Side-chain changes in an antibody Fv designed against methylmalonyl-CoA mutase

The target sequence, from methylmalonyl-CoA mutase: MASGRHVRIMIAKLGLDGHDRGAKVLASLLRAEGYEVIYLGLYNTPEMLIQSAIQEDVDMVGISFHSGEHLTLTPLVMQELHKQEADDLPVIIGGIIPPEDEEKLLEMGVSRVFRGSLAREVIEYLDDYFSTKGP

The starting Fv: VH: QVQLVQSGAEVKKPGASVKVSCKASGYLSREHYINWMRQAPGQGLEWMGWISINNGATTYADKFQGRVTFTLDTSISTAYMELSRLRSDDTAVYYCARSRPFLLIFKYWGQGTLVTVSS VL: DVVMTQSPLSLPVTLGQPASISCRSSQSLLRYETFNFLHWYLQKPGQSPQLLIYLASNRESGVPDRFSGSGSGTDFTLKISRVEAEDVGVYYCMQGVNGTATFGQGTKLEIK

The predicted pose of the binder on its target:
């Protein structure tokens, strides 16, 4: 699975988006695959998210959007990463994302977008991502 | 603390090629792009393109398309820029700089490599 | 292609006085209502460029608060409230839309 230390992934929802069932299921499935998962839950601000990611020394942040806030909040997350000196931390986004918005999110520096995500697709991406990363 | 250390100055003749290296020290396990810029004497900065450390994907500025090649040796944390068919107006200081994928904010720059093209 | 135009190109300033540099883009750099892909760099004599302002108005860590950036869309301004001797160099704006970059021509700030 991972070729080095135990991989730690943070999963969160931002703003007022209360749709958490998919994110909880993904967190459980990632744990079953051997990832350490910190599920930060609902109603986080970008500042809270990034502070937590740094404090927990995570390897990646995943954000789930279902209520259309992805274009408004993602720029703030990316600015916060730079402000807090964590601008190398990969961010992935999933949930209900219109097709035309994927390229926009990537332009903000997001590493990958999962539209209408199947958990298996996310797991396959993470397995590949961390199998090729080394010291 | 990230540092980018570039190879030393080069003197080349027209028609030759040059390969400049950019080695990352203090390398993090997180992904990034290495961007390349140049600056002719007394002139402004010019962006040449980037290479993705994660997967080797490249983008070249139109002006340099066909003459420049970016490569990586990940085993030694080093990116390379090769410019071919050199002309005298390629005389410049060449810089590397690190950024996130697609979000091109250049906080960390190499020290620059002077390439002189003269007969 | 995005064209970046700075003015003035030469800026002699008396120590302690304010300075202002304009940067105009041929296309809007604003995306997503709040995200301006415009950054400012200072190149001091004999040095590599250093980041001053990112995303139009955010000061990079360690940059004195006498530097500020403003503007949106196509028109951007870098201001220095009180010029100090260490501020001498060439200032560049840079656009970063669509994963590509273009620098302005540079503004040379000198103490007169």
């Amino acid at each position: 699975m991972a070729s080095g230390r135990h991989v730690r992934i943070m999963i969160a929802k931002l703003g007022l988006d209360g749709h958490d069932r998919g994110a909880k299921v993904l967190a459980s499935l990632l744990r079953a695959e051997g990832y350490e998962v910190i599920y930060l839950g609902l109603y986080n601000t970008p500042e809270m998210l990034i502070q937590s990611a740094i404090q927990e020394d995570v390897d990646m942040v995943g954000i789930s959007f279902h209520s259309g806030e992805h274009l408004t909040l993602t720029p703030l997350v990316m600015q916060e990463l730079h402000k807090q000196e964590a601008d190398d931390l990969p961010v992935i986004i999933g949930g209900i994302i219109p097709p035309e918005d994927e390229e926009k999110l990537l332009e903000m520096g997001v590493s990958r977008v999962f539209r209408g995500s199947l958990a298996r697709e996310v797991i396959e991406y993470l397995d590949d991502y961390f199998s090729t990363k080394g010291p | 603390q990230v540092q980018l250390v570039q190879s030393g100055a080069e003197v080349k003749k027209p028609g030759a090629s040059v390969k400049v290296s950019c080695k990352a020290s203090g390398y993090l396990s997180r992904e990034h792009y290495i961007n390349w810029m140049r600056q002719a004497p007394g002139q402004g900065l010019e962006w040449m393109g980037w290479i993705s450390i994660n997967n080797g994907a490249t983008t070249y500025a139109d002006k340099f398309q066909g003459r420049v090649t970016f490569t990586l040796d990940t085993s030694i944390s080093t990116a390379y820029m090769e410019l071919s068919r050199l002309r005298s107006d390629d005389t410049a200081v060449y810089y590397c700089a690190r950024s996130r994928p697609f979000l091109l904010i250049f906080k960390y720059w190499g020290q620059g490599t002077l390439v002189t093209v003269s007969s | 292609d995005v064209v970046m135009t700075q003015s003035p190109l030469s800026l002699p300033v008396t120590l302690g006085q304010p300075a202002s540099i304009s940067c105009r883009s041929s296309q809007s750099l604003l995306r997503y209502e709040t995200f301006n892909f415009l950054h400012w760099y200072l190149q001091k004599p004999g040095q590599s460029p250093q980041l001053l302002i990112y995303l139009a108005s955010n000061r990079e860590s360690g940059v004195p608060d006498r530097f500020s950036g403003s503007g949106s869309g196509t028109d951007f301004t870098l201001k220095i409230s009180r010029v100090e001797a260490e501020d001498v160099g060439v200032y560049y704006c840079m656009q970063g839309v669509n994963g590509t970059a273009t620098f302005g021509q540079g503004t040379k700030l000198e103490i007169k």

The site combined a helical stretch from Pro75 to Lys83, an acidic loop from Glu85 to Pro90, and nearby residues including Met108, Gly109, Ser111 and Tyr129. Target residues carry no prefix, while H: and L: mark the antibody's heavy and light chains, each numbered sequentially. All structures and effects of changes were predicted computationally, not measured.

The first variant, H:I105N in CDR-H3, raised computed binding. H:Ile105 had rested against His82, and the asparagine hydrogen-bonded to it instead. Meanwhile H:His32 reached Asp87 and H:Pro101 met Gly109, while H:Leu103 left Met108, so the gain may have reflected a wider resettling. This became the parent sequence, the base for further changes.

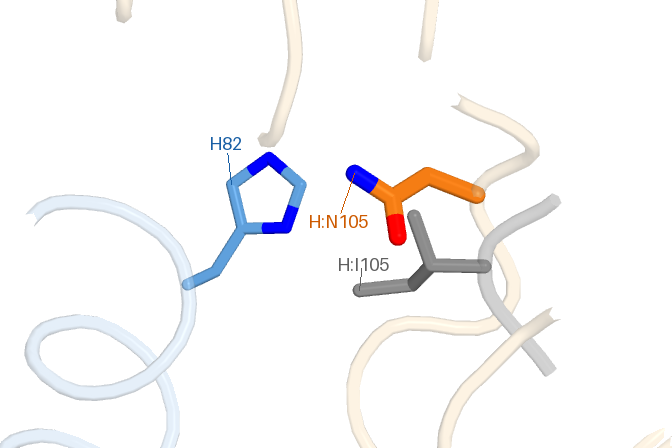
H:I105N beside His82, with the old side chain gray, the new one orange and the target blue. In every panel, a dashed line is a polar contact in that particular model; the text counts only contacts that most of the models share.

Combining H:Y27R, H:F102L and L:Y54L sent computed binding far down, leaving no reliable binding pose. H:Tyr27 had made no steady contact, but H:Phe102 had covered the hydrophobic patch of Pro75, Met78 and Met108, and L:Tyr54 had leaned on His82. Losing those rings was a plausible cause, though the changes were not separated.

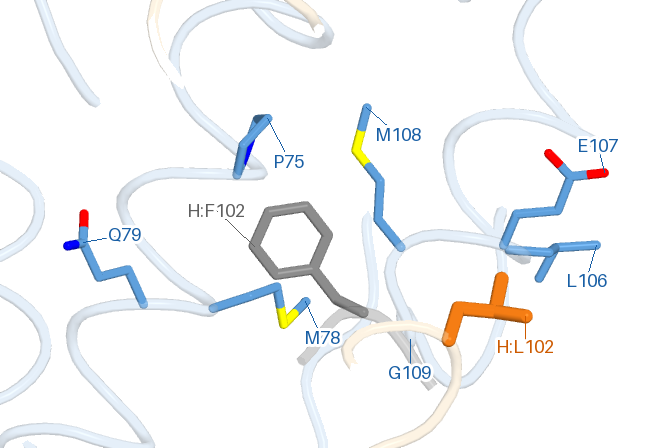
H:F102L overlaid on the parent pose, near Pro75, Met78 and Met108.

With L:Y54N alone, computed binding also fell steeply, and the Fv could not be placed with confidence. A small amide probably could not replace the broad ring against His82, suggesting that this framework residue was a working part of the interface.

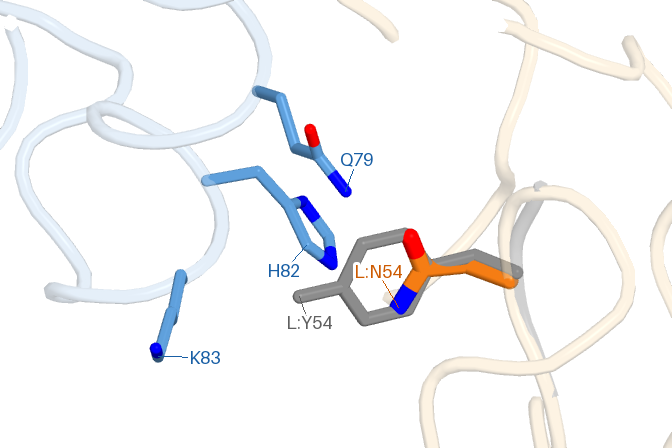
L:Y54N overlaid on the parent pose, with Gln79, His82 and Lys83.

The charge reversal H:K107E drove computed binding sharply down. H:Lys107 had lain against His82 and formed a salt bridge with Glu85. No dependable pose emerged, but a glutamate there would be expected to repel the acidic loop.

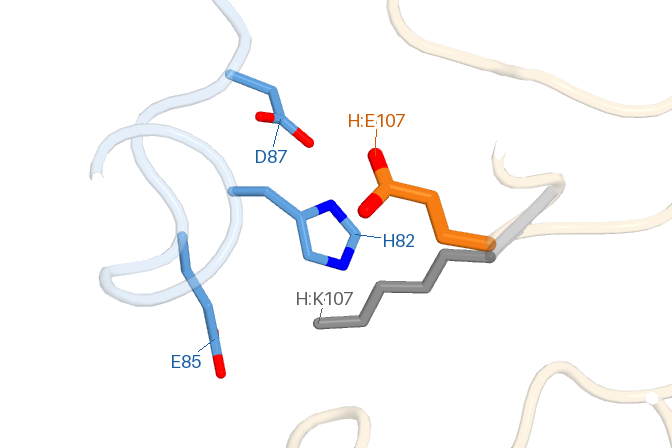
H:K107E set on the parent pose beside His82, Glu85 and Asp87.

A variant carrying H:E31R, L:Y32H and L:F35L showed a large drop in computed binding, with its placement unresolved. H:Glu31 had hydrogen-bonded to Ser111 and Tyr129. In CDR-L1, L:Tyr32 had touched Pro75 and Met108, and L:Phe35 had covered Pro75, Leu76 and Gln79. Replacing a hydrogen-bond acceptor with a donor, shrinking the aromatic side chains, or both could have been responsible.

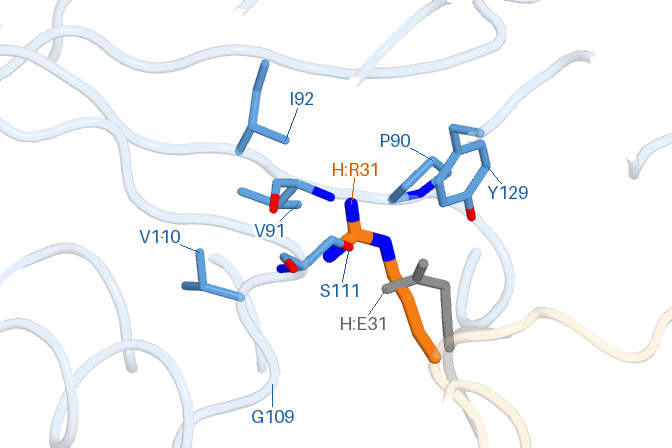
H:E31R set on the parent pose near Pro90, Ser111 and Tyr129.

H:L103F moved computed binding up. The leucine had contacted His82, whereas the phenylalanine lay against Met78 and Gln79, where its larger, flat surface probably fitted the helix better. H:Arg100 also regained contact with Asp87, although H:Phe102 lost Met78. The change joined H:I105N in the parent sequence.

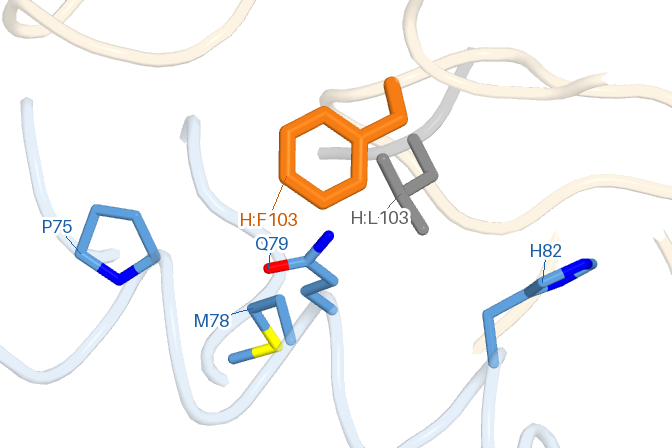
H:L103F with Pro75, Met78, Gln79 and His82.

When H:R30K, L:Y54I and L:L55D were made together, computed binding dropped a long way and the pose became uncertain. The original residues had touched Tyr129, His82 and Gln79, respectively. Lysine preserved the positive charge, so the likelier causes were the lost ring at L:54 and the carboxylate replacing a nonpolar contact at L:55.

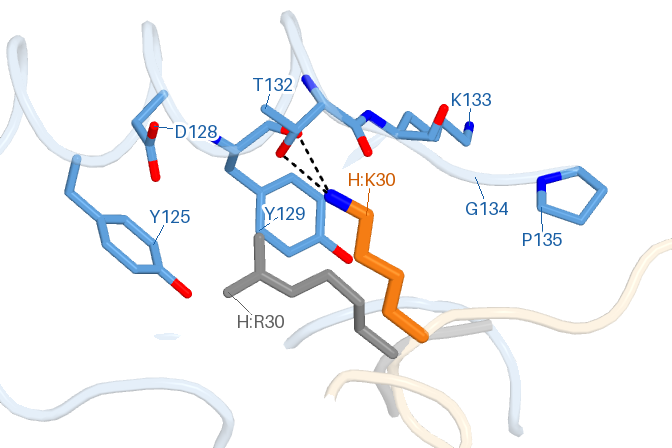
H:R30K among target residues including Asp128, Tyr129 and Thr132.

The combination of H:F103L, L:F35L and L:T100R lowered computed binding. H:Leu103 returned to His82, giving up Met78 and Gln79, and L:Leu35 kept Pro75 but no longer reached Leu76 or Gln79. Neither residue at L:100 made steady contact. Thinner coverage of the helix seemed the best explanation, even though H:Phe102 recovered Met78.

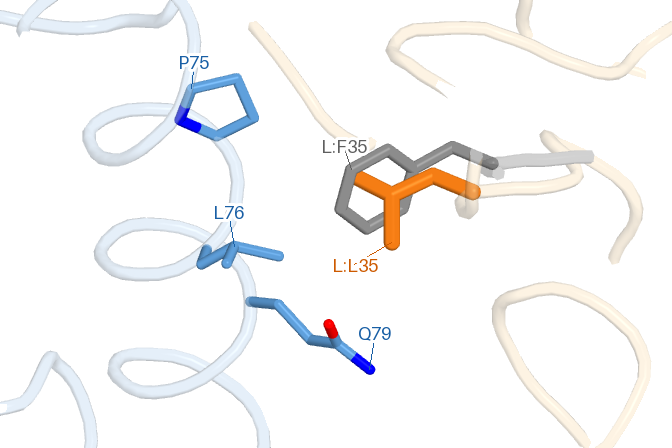
L:F35L with Pro75, Leu76 and Gln79.

With H:H32Y, H:R100N and H:F103H, computed binding went down heavily and no trustworthy pose remained. H:Arg100 had hydrogen-bonded to the backbone of Asp87, Leu89 and Gly109, a span that asparagine is probably too short to cover. However, the bond from H:His32 to the Asp87 backbone and the helix packing of H:Phe103 were also at stake.

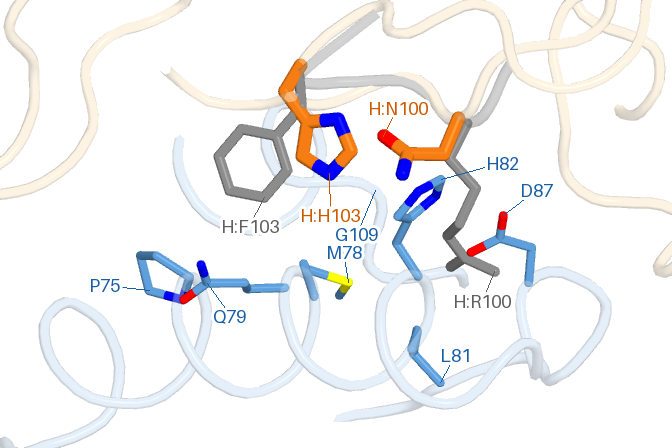
H:R100N and H:F103H overlaid on the parent pose, with Met78, Gln79, Asp87 and Gly109.

H:R30W, H:E31M and H:R98D together cut computed binding severely, again without a settled pose. H:Arg30 had rested on Tyr129. Methionine could not be expected to reproduce the hydrogen bonds of H:Glu31, and aspartate put a like charge where H:Arg98 had formed a salt bridge with Asp88. Any of these might have contributed.

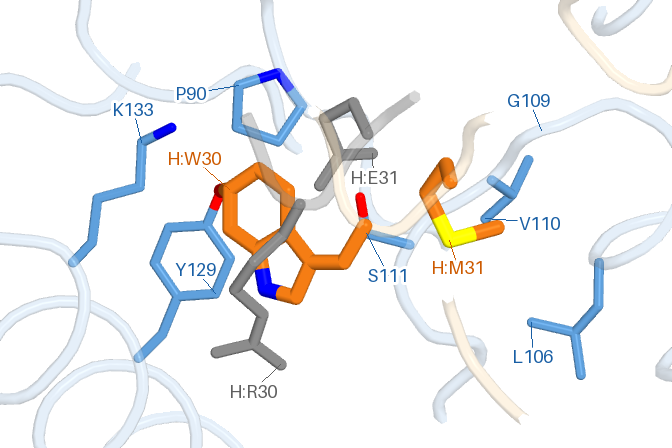
H:E31M and H:R30W near Pro90, Ser111 and Tyr129.

For H:R30L, H:E31I and H:N105Y, computed binding was far below that of the parent sequence. The new contacts could not be read reliably. Isoleucine had no polar group to offer Ser111 and Tyr129, leucine shortened the side chain beside Tyr129, and tyrosine may have been too bulky where asparagine had bonded to His82.

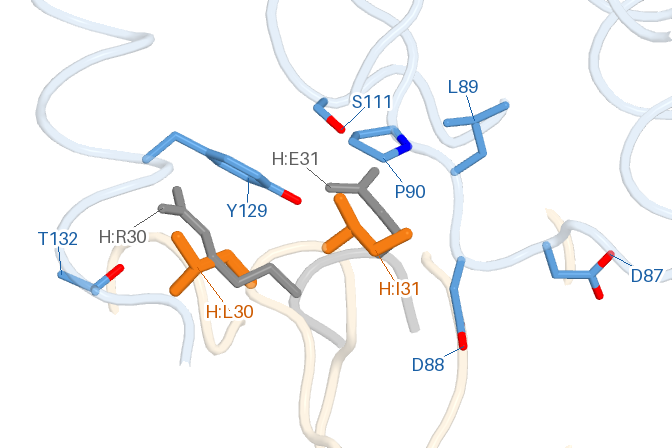
H:E31I and H:R30L with Asp88, Pro90, Ser111 and Tyr129.

Making H:L28F, H:N105I and L:A101G brought computed binding up. H:Phe28 only grazed Pro135, L:101 had no steady target contact before or after, and H:Ile105 exchanged the hydrogen bond to His82 for packing. H:Phe102 regained Met78, while the salt bridge from H:Arg98 to Asp88 disappeared. These contacts singled out no cause, and all three changes entered the parent sequence.

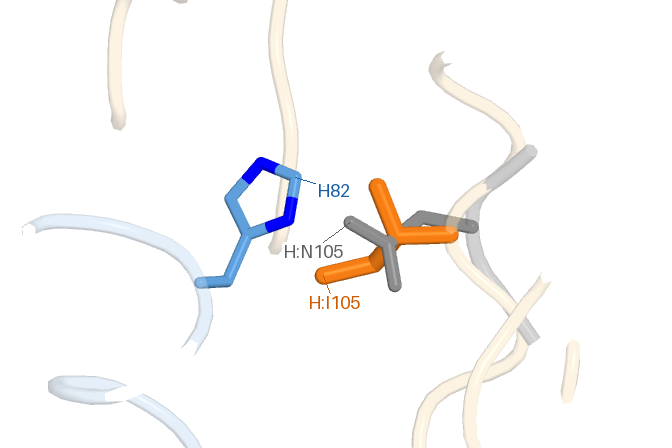
H:N105I next to His82.

Repeating H:I105N in this background took computed binding far down. The asparagine again hydrogen-bonded to His82, and H:Phe102 lost Met78, although H:Tyr27 reached Lys133 and L:Ser61 bonded to Glu85. Isoleucine therefore mattered here, yet the same change had helped at the start. The His82 contact alone could not explain the reversal, which presumably depended on the intervening changes at H:28, H:103 or L:101.

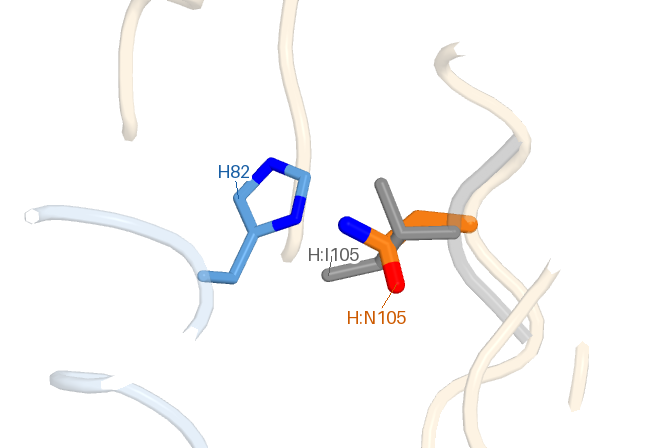
H:I105N next to His82.

H:E31Y on its own reduced computed binding greatly. The tyrosine kept contact with Pro90 and bonded to the backbone of Asp88 and Leu89, but the bonds to Ser111 and Tyr129 were gone. H:Arg100 also lost its hold on Leu81 and the Leu89 backbone. The new contacts, including a restored H:Arg98 salt bridge, apparently did not make up for those displaced.

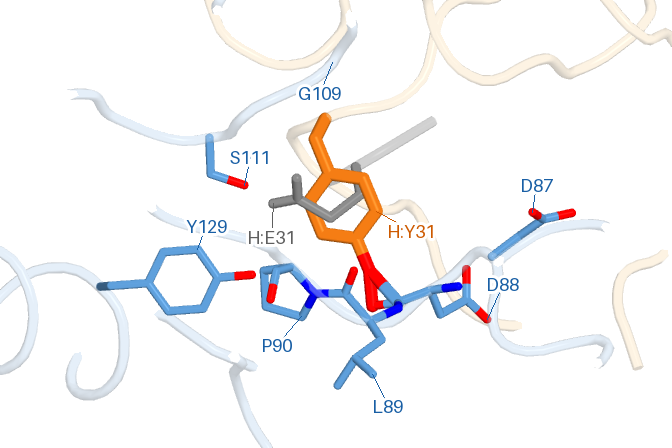
H:E31Y with Asp88, Leu89, Pro90, Ser111 and Tyr129.

After H:R30K alone, computed binding stayed about level, and the parent sequence kept its arginine. Lysine rested on Tyr129 as arginine had, so either long, basic side chain seemed to serve. This also pointed toward the light-chain changes as the trouble in the earlier variant containing H:R30K.

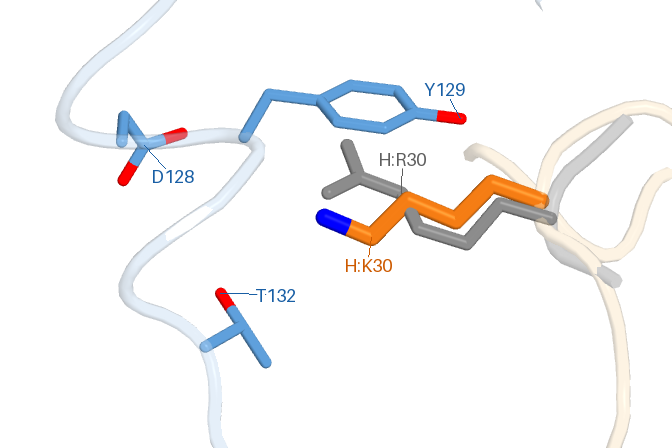
H:R30K beside Asp128, Tyr129 and Thr132.

Under H:S29E, H:F102E and L:L55F, computed binding plunged and no credible pose was found. H:Ser29 had touched Asp88, which glutamate would likely repel. The change at H:102 put a charge where a ring had covered Pro75, Met78 and Met108, and phenylalanine at L:55 may have crowded Gln79. Their separate effects remained unknown.

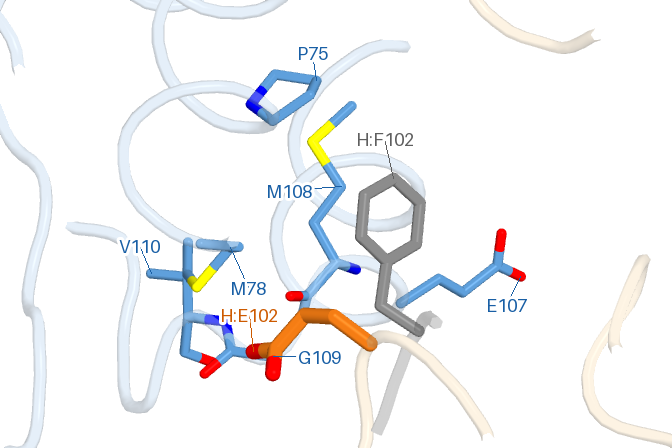
H:F102E overlaid on the parent pose, near Pro75, Met78 and Met108.

The best design overall differed from the start by H:L28F, H:L103F and L:A101G, with H:105 back at isoleucine, and its computed binding was far higher.

Its sequence: VH: QVQLVQSGAEVKKPGASVKVSCKASGYFSREHYINWMRQAPGQGLEWMGWISINNGATTYADKFQGRVTFTLDTSISTAYMELSRLRSDDTAVYYCARSRPFFLIFKYWGQGTLVTVSS VL: DVVMTQSPLSLPVTLGQPASISCRSSQSLLRYETFNFLHWYLQKPGQSPQLLIYLASNRESGVPDRFSGSGSGTDFTLKISRVEAEDVGVYYCMQGVNGTGTFGQGTKLEIK

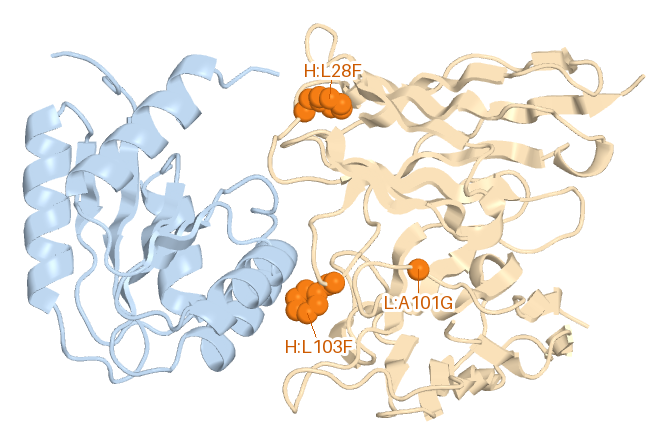
The whole final complex, with the target pale blue, the binder pale orange and side chains that differ from the start as orange spheres.

Against this target, the predictions favored aromatic coverage of the helix and neighboring Met108: H:Phe102 on Pro75 and the methionines, H:Phe103 on Met78 and Gln79, and L:Tyr32 and L:Phe35 around Pro75. Of these, only H:Phe103 was tested by a single change. Around His82 they favored the ring of L:Tyr54 and, in the final background, nonpolar H:Ile105, with L:Glu60 supplying a hydrogen bond and L:Leu55 lying on nearby Gln79.

On the polar side, they favored a positive H:Lys107 facing Glu85, a hydrogen-bond acceptor at H:31 for Ser111 and Tyr129, and the long reach of H:Arg100 to the loop backbones, while H:30 accepted arginine or lysine. They argued against acidic side chains facing the acidic loop or the methionine patch, against shrinking the interface rings, and against assuming that a preference at H:105 would carry over from one background to another.